Scientist: A glutamate on one helix of our target, 2-oxo-4-hydroxy-4-carboxy-5-ureidoimidazoline decarboxylase, hydrogen-bonds to the backbone of a nanobody loop.

The target sequence is: MISLSELNNLNTSAYVDALESLYEYSPWVVERSAASRPFTSIKSMQATLEGVIYAASDEEQLNLLVSHPDLAAKIEEISKLTDFSQSEQSRAGFASLPQDTLVAFRATLGAYREKFSHPFILCVSEHSAQEAIPILEARLQSSPKSERMACLAQVGRIGWHRLIQLVKS

The starting nanobody is: QVQLVETGGGLVQAGGSLRLSCATSGFTFRAPLMGWYRQAPGKERELVASILLLGSTKYADSVKGRFTISRDNAKNTISLEMNSLKPDDTAVYYCNIRDLAKGGETNWGQGTQVTVSS

Computed backbone of the complex, before any changes:
């Protein structure tokens, strides 16, 4: 972990390198935030990073979303690891859903990708598999403009959880 | 080729109950949105309830708590349980389906009359 004070004092290249895992396919988010140093808090640093994302062009935002890992592929990988105990992982994850529900959920993720031309984005550390179901179906009915904002907000939530693991206050 | 057949309409006294059913066939939709609309004489057709593949529902405010939509994916049917019926619920009820993935045309059934007497 690196302190906020240390980040504020790094040259730009070292600053970007220290945060490369934050937005691994979109380093421009971190790069553009460097000019806003010094940050007074991790919370204000997060607000700056989110501001870079929201101010970006439509194309840059779309590229950020398209590069995000596909939840359908992650669910398929998890279901192949069926030797997990009935402990914490089976209660907290998608592996605990009935098979018919998993099949329908993956089909709906495919329809979402067909409609919006990017993966469904949800911060899974903040939501159970049971909560993700109604969220996905509500978002599937959203307008393209409303869905863009929902996706960018979720990227921000994912980025926050990564940031608090990288940076000590 | 999409076919929608409504059944279960009829005459009922206020406070009574009815169950509408809609049999659907002839589609291969990835994200089927299915629902019930109603149209009273001289009024526009309005949403009553809708349901998605995974069971998420939406209800008009006027029917919340009284009506329940459900679906049977194995039989490709949807149902509308209508309780505590009021004269204002009198309308022709239409079943519909569309594919949210493609933004395709809405497909309608022929409608079934529900009449609620006071």
């Amino acid at each position: 972990m690196i302190s906020l004070s240390e980040l504020n004092n790094l040259n730009t290249s070292a600053y970007v390198d220290a945060l490369e895992s934050l937005y691994e396919y979109s380093p421009w988010v971190v790069e553009r935030s460097a000019a806003s140093r010094p940050f007074t808090s991790i919370k204000s640093m997060q607000a700056t990073l989110e501001g870079v994302i929201y101010a970006a062009s439509d194309e840059e935002q779309l590229n950020l979303l398209v590069s995000h890992p596909d939840l359908a592929a992650k669910i398929e990988e998890i279901s192949k690891l069926t030797d997990f105990s009935q402990s914490e992982q089976s209660r907290a994850g998608f592996a605990s859903l009935p098979q018919d529900t998993l099949v329908a959920f993956r089909a709906t993720l495919g329809a979402y990708r067909e409609k919006f031309s990017h993966p469904f984005i949800l911060c899974v550390s903040e939501h159970s598999a049971q909560e993700a179901i109604p969220i996905l179906e509500a978002r599937l009915q959203s307008s393209p403009k409303s869905e863009r904002m929902a996706c960018l907000a979720q990227v921000g939530r994912i980025g926050w959880h990564r940031l608090i693991q990288l940076v000590k206050s | 080729q999409v076919q929608l057949v409504e059944t279960g309409g009829g005459l009922v006294q206020a406070g009574g109950s009815l169950r509408l059913s809609c049999a659907t066939s002839g589609f291969t939709f990835r994200a089927p949105l299915m629902g019930w609309y109603r149209q009273a004489p001289g009024k526009e057709r309005e949403l009553v309830a809708s349901i998605l593949l995974l069971g998420s529902t939406k209800y008009a405010d006027s029917v919340k708590g009284r009506f329940t939509i459900s679906r049977d994916n194995a039989k490709n049917t949807i149902s509308l349980e209508m309780n505590s019926l009021k004269p204002d619920d009198t309308a022709v009820y239409y079943c519909n389906i569309r594919d949210l993935a493609k933004g395709g045309e809405t497909n309608w059934g022929q409608g079934t009359q529900v009449t609620v007497s006071s």

What surrounds that glutamate?

Colleague: Every structure and every judgment of binding here comes from prediction, with nothing measured. Numbering each chain sequentially, without an antibody scheme, it is the target's Glu137. The binder's CDR2 loop meets it with the backbone of Leu53, Leu54 and Ser56. CDR1 and CDR3 lie near the target's Ala111 and Glu114, and the latter forms a salt bridge with the binder's Arg30.

Scientist: What happens with Ala31→Ser + Leu52→Trp + Leu54→Trp + Ala101→Pro in the binder?

Colleague: Ala31 grazes the target's Ala111 and Leu140, Leu52 lies against its Glu137 and Gln141, and Ala101 meets its Ala111. Leu54 nestles among the target's Ala104, Phe105, Thr108, Ile133 and Glu137. The design is computed to be unfavorable. No reliable pose emerges. The tryptophans may be too bulky, but any of the replacements could be responsible.

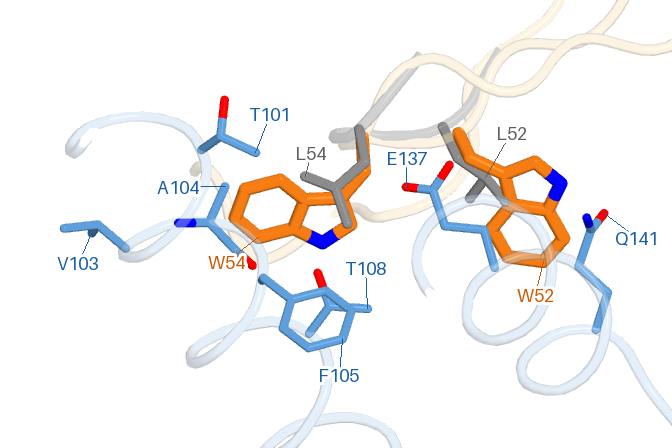
Leu54→Trp and Leu52→Trp are overlaid on the earlier pose, with old side chains gray, new ones orange, and target residues including Phe105, Glu137 and Gln141 blue. The close-ups each come from a single predicted structure, whose polar contacts are dashed; the text goes by what most predictions agree on, which may be fewer bonds.

Scientist: How about Leu33→Ile + Leu54→Met + Leu100→Phe + Gly103→Asp?

Colleague: Leu54 occupies that largely nonpolar pocket, and CDR3's Leu100 rests on the target's Leu140 and Gln141. Leu33 and Gly103 make no lasting contact. This combination is computed to be favorable and becomes the incumbent, the best design so far. Met54 and Phe100 keep their predecessors' partners. The binder's Ala31 now presses on the target's Thr108, and its Ala101 shifts from the target's Ala111 to Glu114, which the binder's Lys102 releases. Flexible methionine and a broad aromatic ring may fit more snugly, though neither is tested alone.

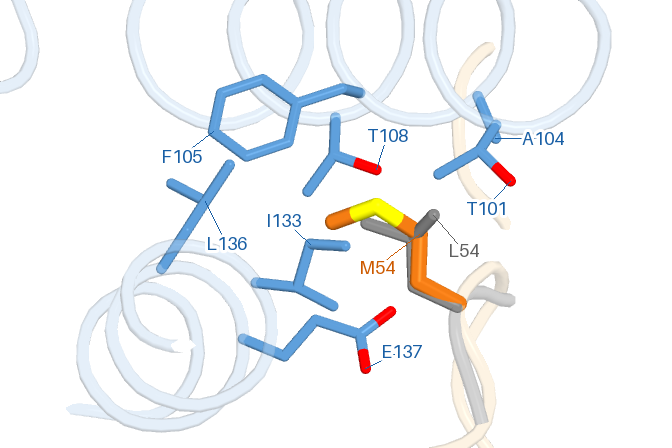
Leu54→Met is shown among the target's Ala104, Phe105, Thr108, Ile133 and Glu137.

Scientist: From there, what does Arg30→Leu + Leu52→Phe + Ser56→Gln + Phe100→Val do?

Colleague: Arg30 touches the target's Gly110, Leu52 its Glu137 and Gln141, and Phe100 its Leu140 and Gln141. Ser56 hydrogen-bonds to the target's Glu137 through both backbone and side chain. The result is computed to be strongly unfavorable, and the nanobody cannot be placed with confidence. Losing the serine hydroxyl or the ring at position 100 could contribute.

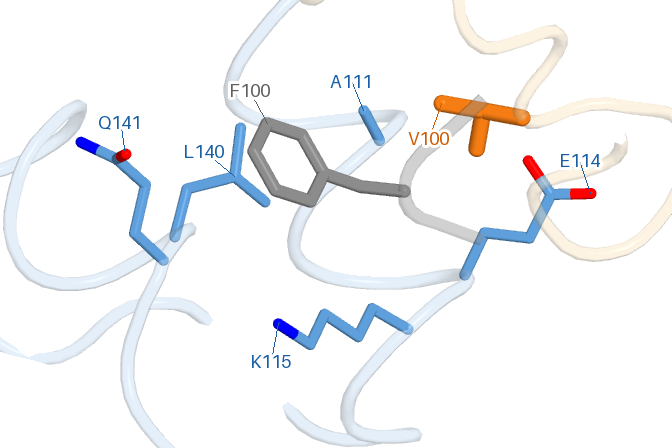
Phe100→Val is overlaid on the earlier pose near the target's Lys115, Leu140 and Gln141.

Scientist: And Arg30→Glu + Leu53→Ile?

Colleague: Arg30 sits against the target's Gly110, while Leu53 covers its Ala104 and makes a backbone hydrogen bond to its Glu137. This pair is computed to be very unfavorable, leaving no dependable pose. The new glutamate might repel the target's Glu114, or isoleucine's branch close to the backbone might distort CDR2.

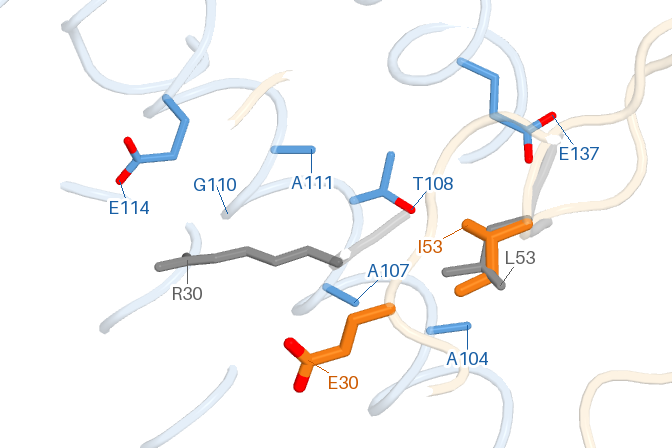
Leu53→Ile and Arg30→Glu appear with the target's Ala104, Gly110, Glu114 and Glu137.

Scientist: What about Lys58→Asn + Glu105→Leu?

Colleague: Neither Lys58 in CDR2 nor Glu105 in CDR3 touches the target consistently. Replacing them is computed to be favorable, and both replacements join the incumbent. Asn58 hydrogen-bonds to the target's Gln141, while Leu105 finds no steady partner and Ala31 loses its packing against the target's Thr108. Amides pair well, so the new bond plausibly helps, although its effect is not isolated.

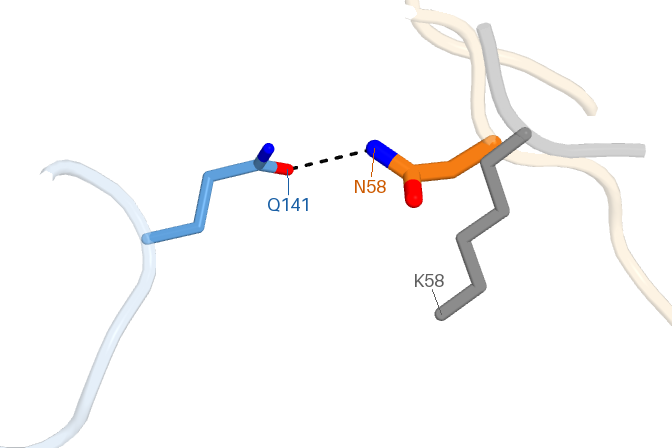
Lys58→Asn is shown beside the target's Gln141.

Scientist: How does Pro32→Leu + Leu52→Gly + Asn58→Lys + Phe100→Leu compare?

Colleague: Pro32 in CDR1 rests on the target's Ala111, Leu52 spans its Glu137 and Gln141, Asn58 bonds to that glutamine, and Phe100 now lies against the target's Lys115 and Leu140. The design is computed to be far less favorable than the incumbent. Its placement is uncertain, perhaps because it gives up packing, an amide and proline's rigidity together.

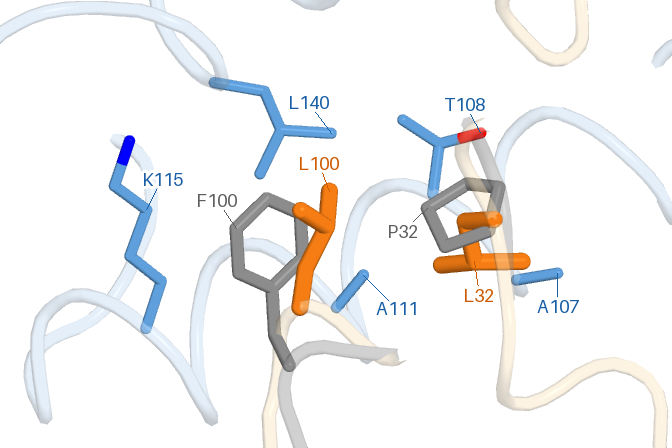
Phe100→Leu and Pro32→Leu are overlaid on the earlier pose near the target's Ala111, Lys115 and Leu140.

Scientist: What does Phe100→Gly do alone?

Colleague: The ring lies against the target's Lys115 and Leu140. Removing it is computed to be strongly unfavorable, and no convincing pose remains. That leucine and the lysine's hydrocarbon stem probably need a nonpolar cover, which glycine cannot supply. Glycine may also loosen CDR3.

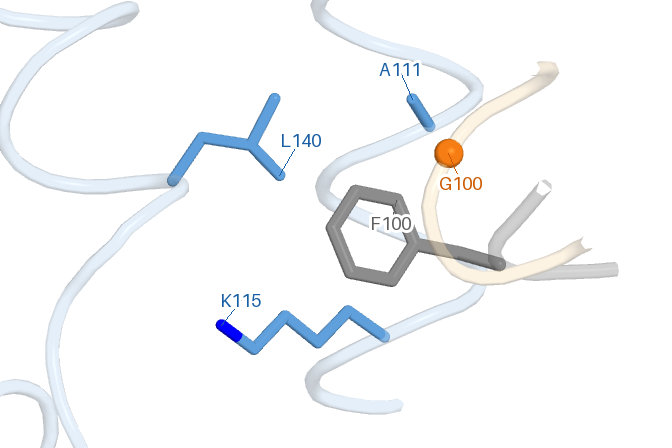
Phe100→Gly appears with the target's Ala111, Lys115 and Leu140.

Scientist: And Met54→Leu + Phe100→Leu?

Colleague: Met54 fills the pocket by the target's Phe105 and Ile133, and Phe100 covers its Lys115 and Leu140. Restoring both leucines is computed to be unfavorable by a wide margin. Leu54 keeps the same partners, but Leu100 meets the target's Leu140 and Gln141, leaving Lys115. The binder's Ala101 regains the target's Ala111, and Asn58 loses its hydrogen bond. This suggests that methionine, phenylalanine or both fit better than leucine, even among similar neighbors.

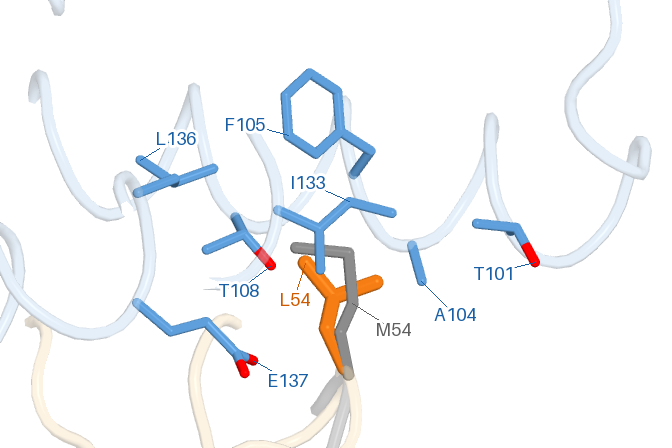
Met54→Leu is shown among the target's Ala104, Phe105, Thr108, Ile133 and Glu137.

Scientist: What comes of Ser56→Phe?

Colleague: Ser56 sits against the target's Glu137 and hydrogen-bonds to it. The replacement is computed to be highly unfavorable, without a trustworthy pose. Phenylalanine has no hydroxyl to offer the carboxylate, and its ring may crowd the loop.

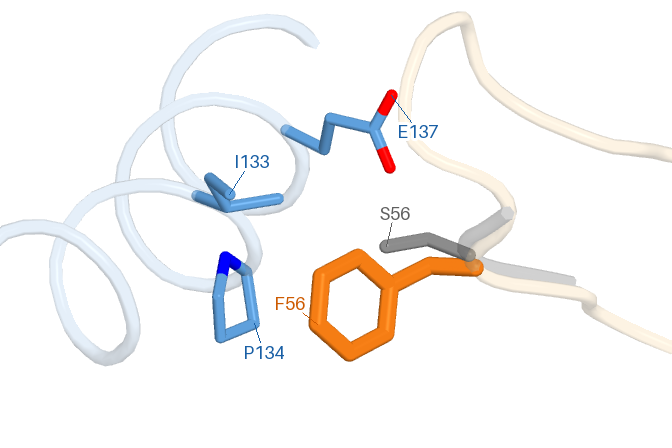
Ser56→Phe is overlaid on the earlier pose beside the target's Ile133, Pro134 and Glu137.

Scientist: How about Arg30→Glu + Ile33→Lys?

Colleague: In this incumbent, Arg30 only brushes the target's Ala111 and Glu114, and Ile33 its Gln141. The design is computed to be strongly unfavorable and has no settled placement. Such light contacts do not explain so large a loss.

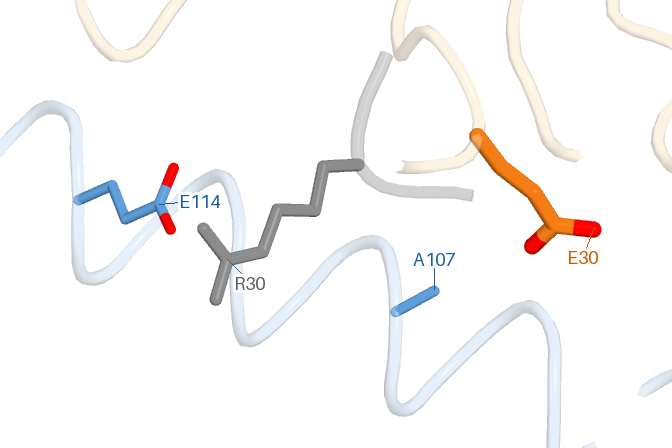
Arg30→Glu appears near the target's Ala107 and Glu114.

Scientist: What happens with Leu52→Ile?

Colleague: Leu52 lies across the target's Glu137 and Gln141. Its isomer is computed to be very unfavorable, with no reliable pose. Size and greasiness hardly change, so shape probably matters: branching nearer the backbone may spoil the fit or the loop's conformation.

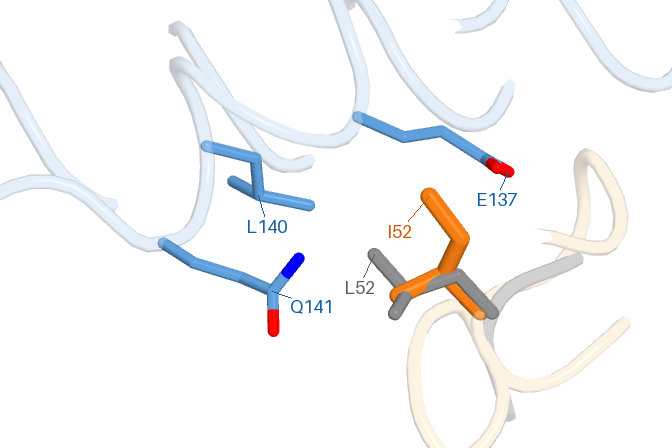
Leu52→Ile is overlaid on the earlier pose by the target's Glu137, Leu140 and Gln141.

Scientist: And Arg30→Thr + Pro32→Tyr?

Colleague: Arg30 skims the target's Ala111 and Glu114, while Pro32 presses on that alanine. Together the replacements are computed to be heavily unfavorable, and the complex is poorly defined. Tyrosine may be too large for proline's place, though the threonine could also contribute.

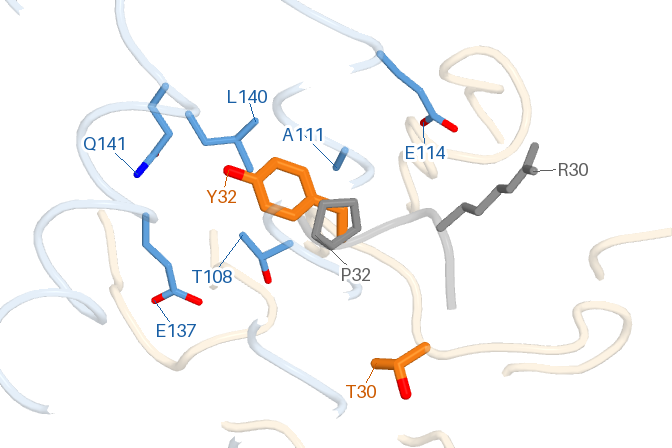
Pro32→Tyr and Arg30→Thr are overlaid on the earlier pose near the target's Thr108, Ala111 and Glu114.

Scientist: What does Ser56→Gly do?

Colleague: Ser56 holds the target's Glu137 with both backbone and hydroxyl. Glycine here is computed to be strongly unfavorable, giving no credible pose. Since glycine cannot crowd anything, the missing hydroxyl is a likelier explanation to share with phenylalanine.

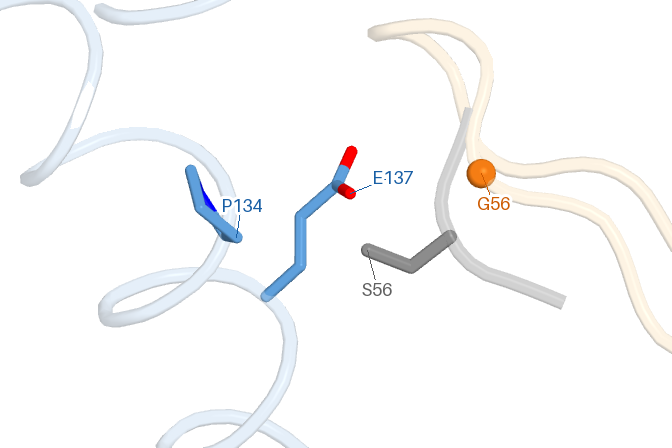
Ser56→Gly is shown with the target's Pro134 and Glu137.

Scientist: How does Ser56→Asn + Phe100→Leu fare?

Colleague: Ser56 bonds to the target's Glu137, and Phe100 rests on its Lys115 and Leu140. The design is computed to be much less favorable, and its pose is unresolved. Asparagine can donate hydrogen bonds, but perhaps not with serine's geometry. The lost ring could equally be responsible.

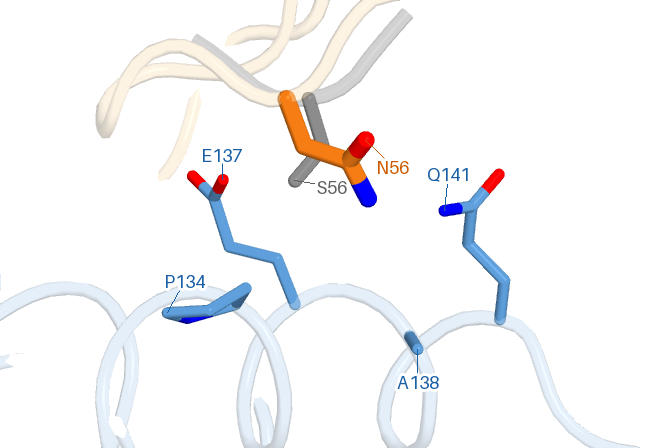
Ser56→Asn appears with the target's Pro134, Glu137, Ala138 and Gln141.

Scientist: What about Arg98→Glu?

Colleague: Arg98, in CDR3, has no consistent partner on the target. Reversing its charge is computed to be favorable, so this design becomes the incumbent. Glu98 has no steady partner either, and the contacts do not explain the gain. An effect on loop shape or overall charge is possible.

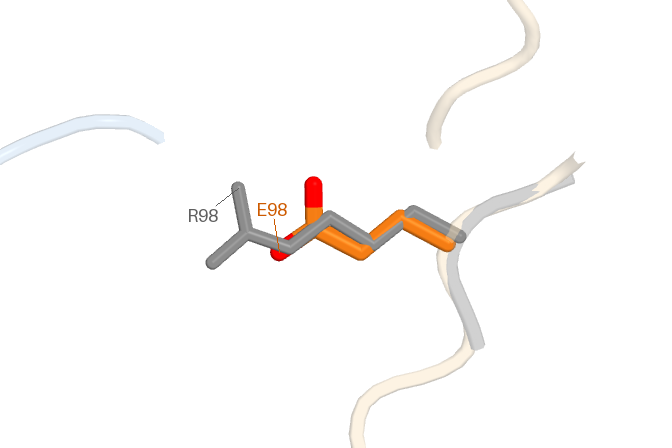
Arg98→Glu is shown with no target residue close enough to draw.

Scientist: And Arg30→Glu + Ala101→Val?

Colleague: Arg30 now just grazes the target's Val103, and Ala101 its Glu114. This pair is computed to be unfavorable, so the incumbent stays. Glu30 brushes the target's Ala107, and Val101 packs against its Glu114. Every design with Glu30 loses ground, which would fit repulsion from that target glutamate, but each carries another replacement too.

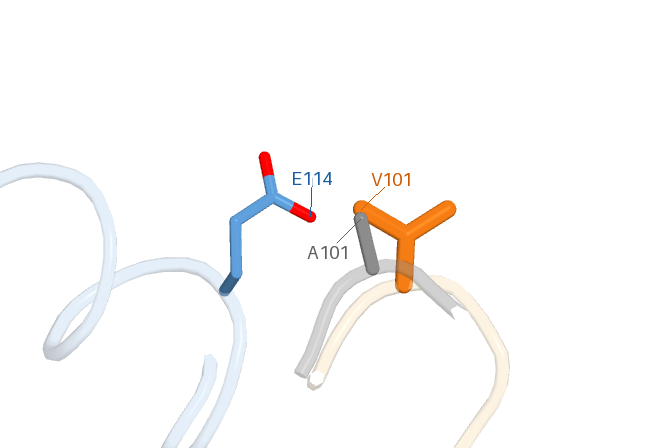
Ala101→Val is shown beside the target's Glu114.

Scientist: Which design is best overall?

Colleague: The one carrying Leu33→Ile + Leu54→Met + Lys58→Asn + Arg98→Glu + Leu100→Phe + Gly103→Asp + Glu105→Leu. It is computed to be far more favorable than the start, with moderate confidence in its predicted interface.

Its sequence is: QVQLVETGGGLVQAGGSLRLSCATSGFTFRAPIMGWYRQAPGKERELVASILLMGSTNYADSVKGRFTISRDNAKNTISLEMNSLKPDDTAVYYCNIEDFAKDGLTNWGQGTQVTVSS

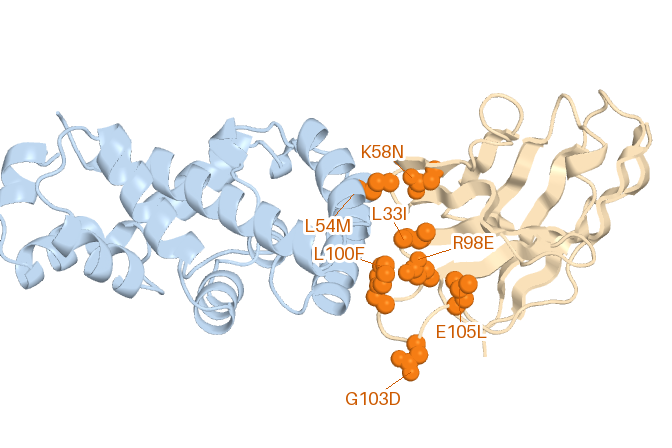
The whole final complex shows the target in pale blue and the binder in pale orange, with side chains that differ from the start as orange spheres.

Scientist: So what does this target want from a binder?

Colleague: The predictions favor a CDR2 that holds the target's Glu137 with the backbone of positions 53, 54 and 56 and the small hydroxyl of Ser56. Around it they favor nonpolar side chains of particular shapes: Leu52 across the target's Glu137 and Gln141, Leu53 on its Ala104, and Met54 in the pocket by its Phe105 and Ile133. The binder's Asn58 offers an amide to the target's Gln141, compact Pro32 meets its Ala111, and aromatic Phe100 covers its Ala111, Lys115 and Leu140. Away from the contacts, glutamate is preferred to arginine at binder position 98.

Single replacements argue against isoleucine at binder position 52, glycine or phenylalanine at 56, and glycine at 100. The predictions also disfavor leucines at 54 and 100 together and, less certainly, glutamate at 30 or larger side chains at 32.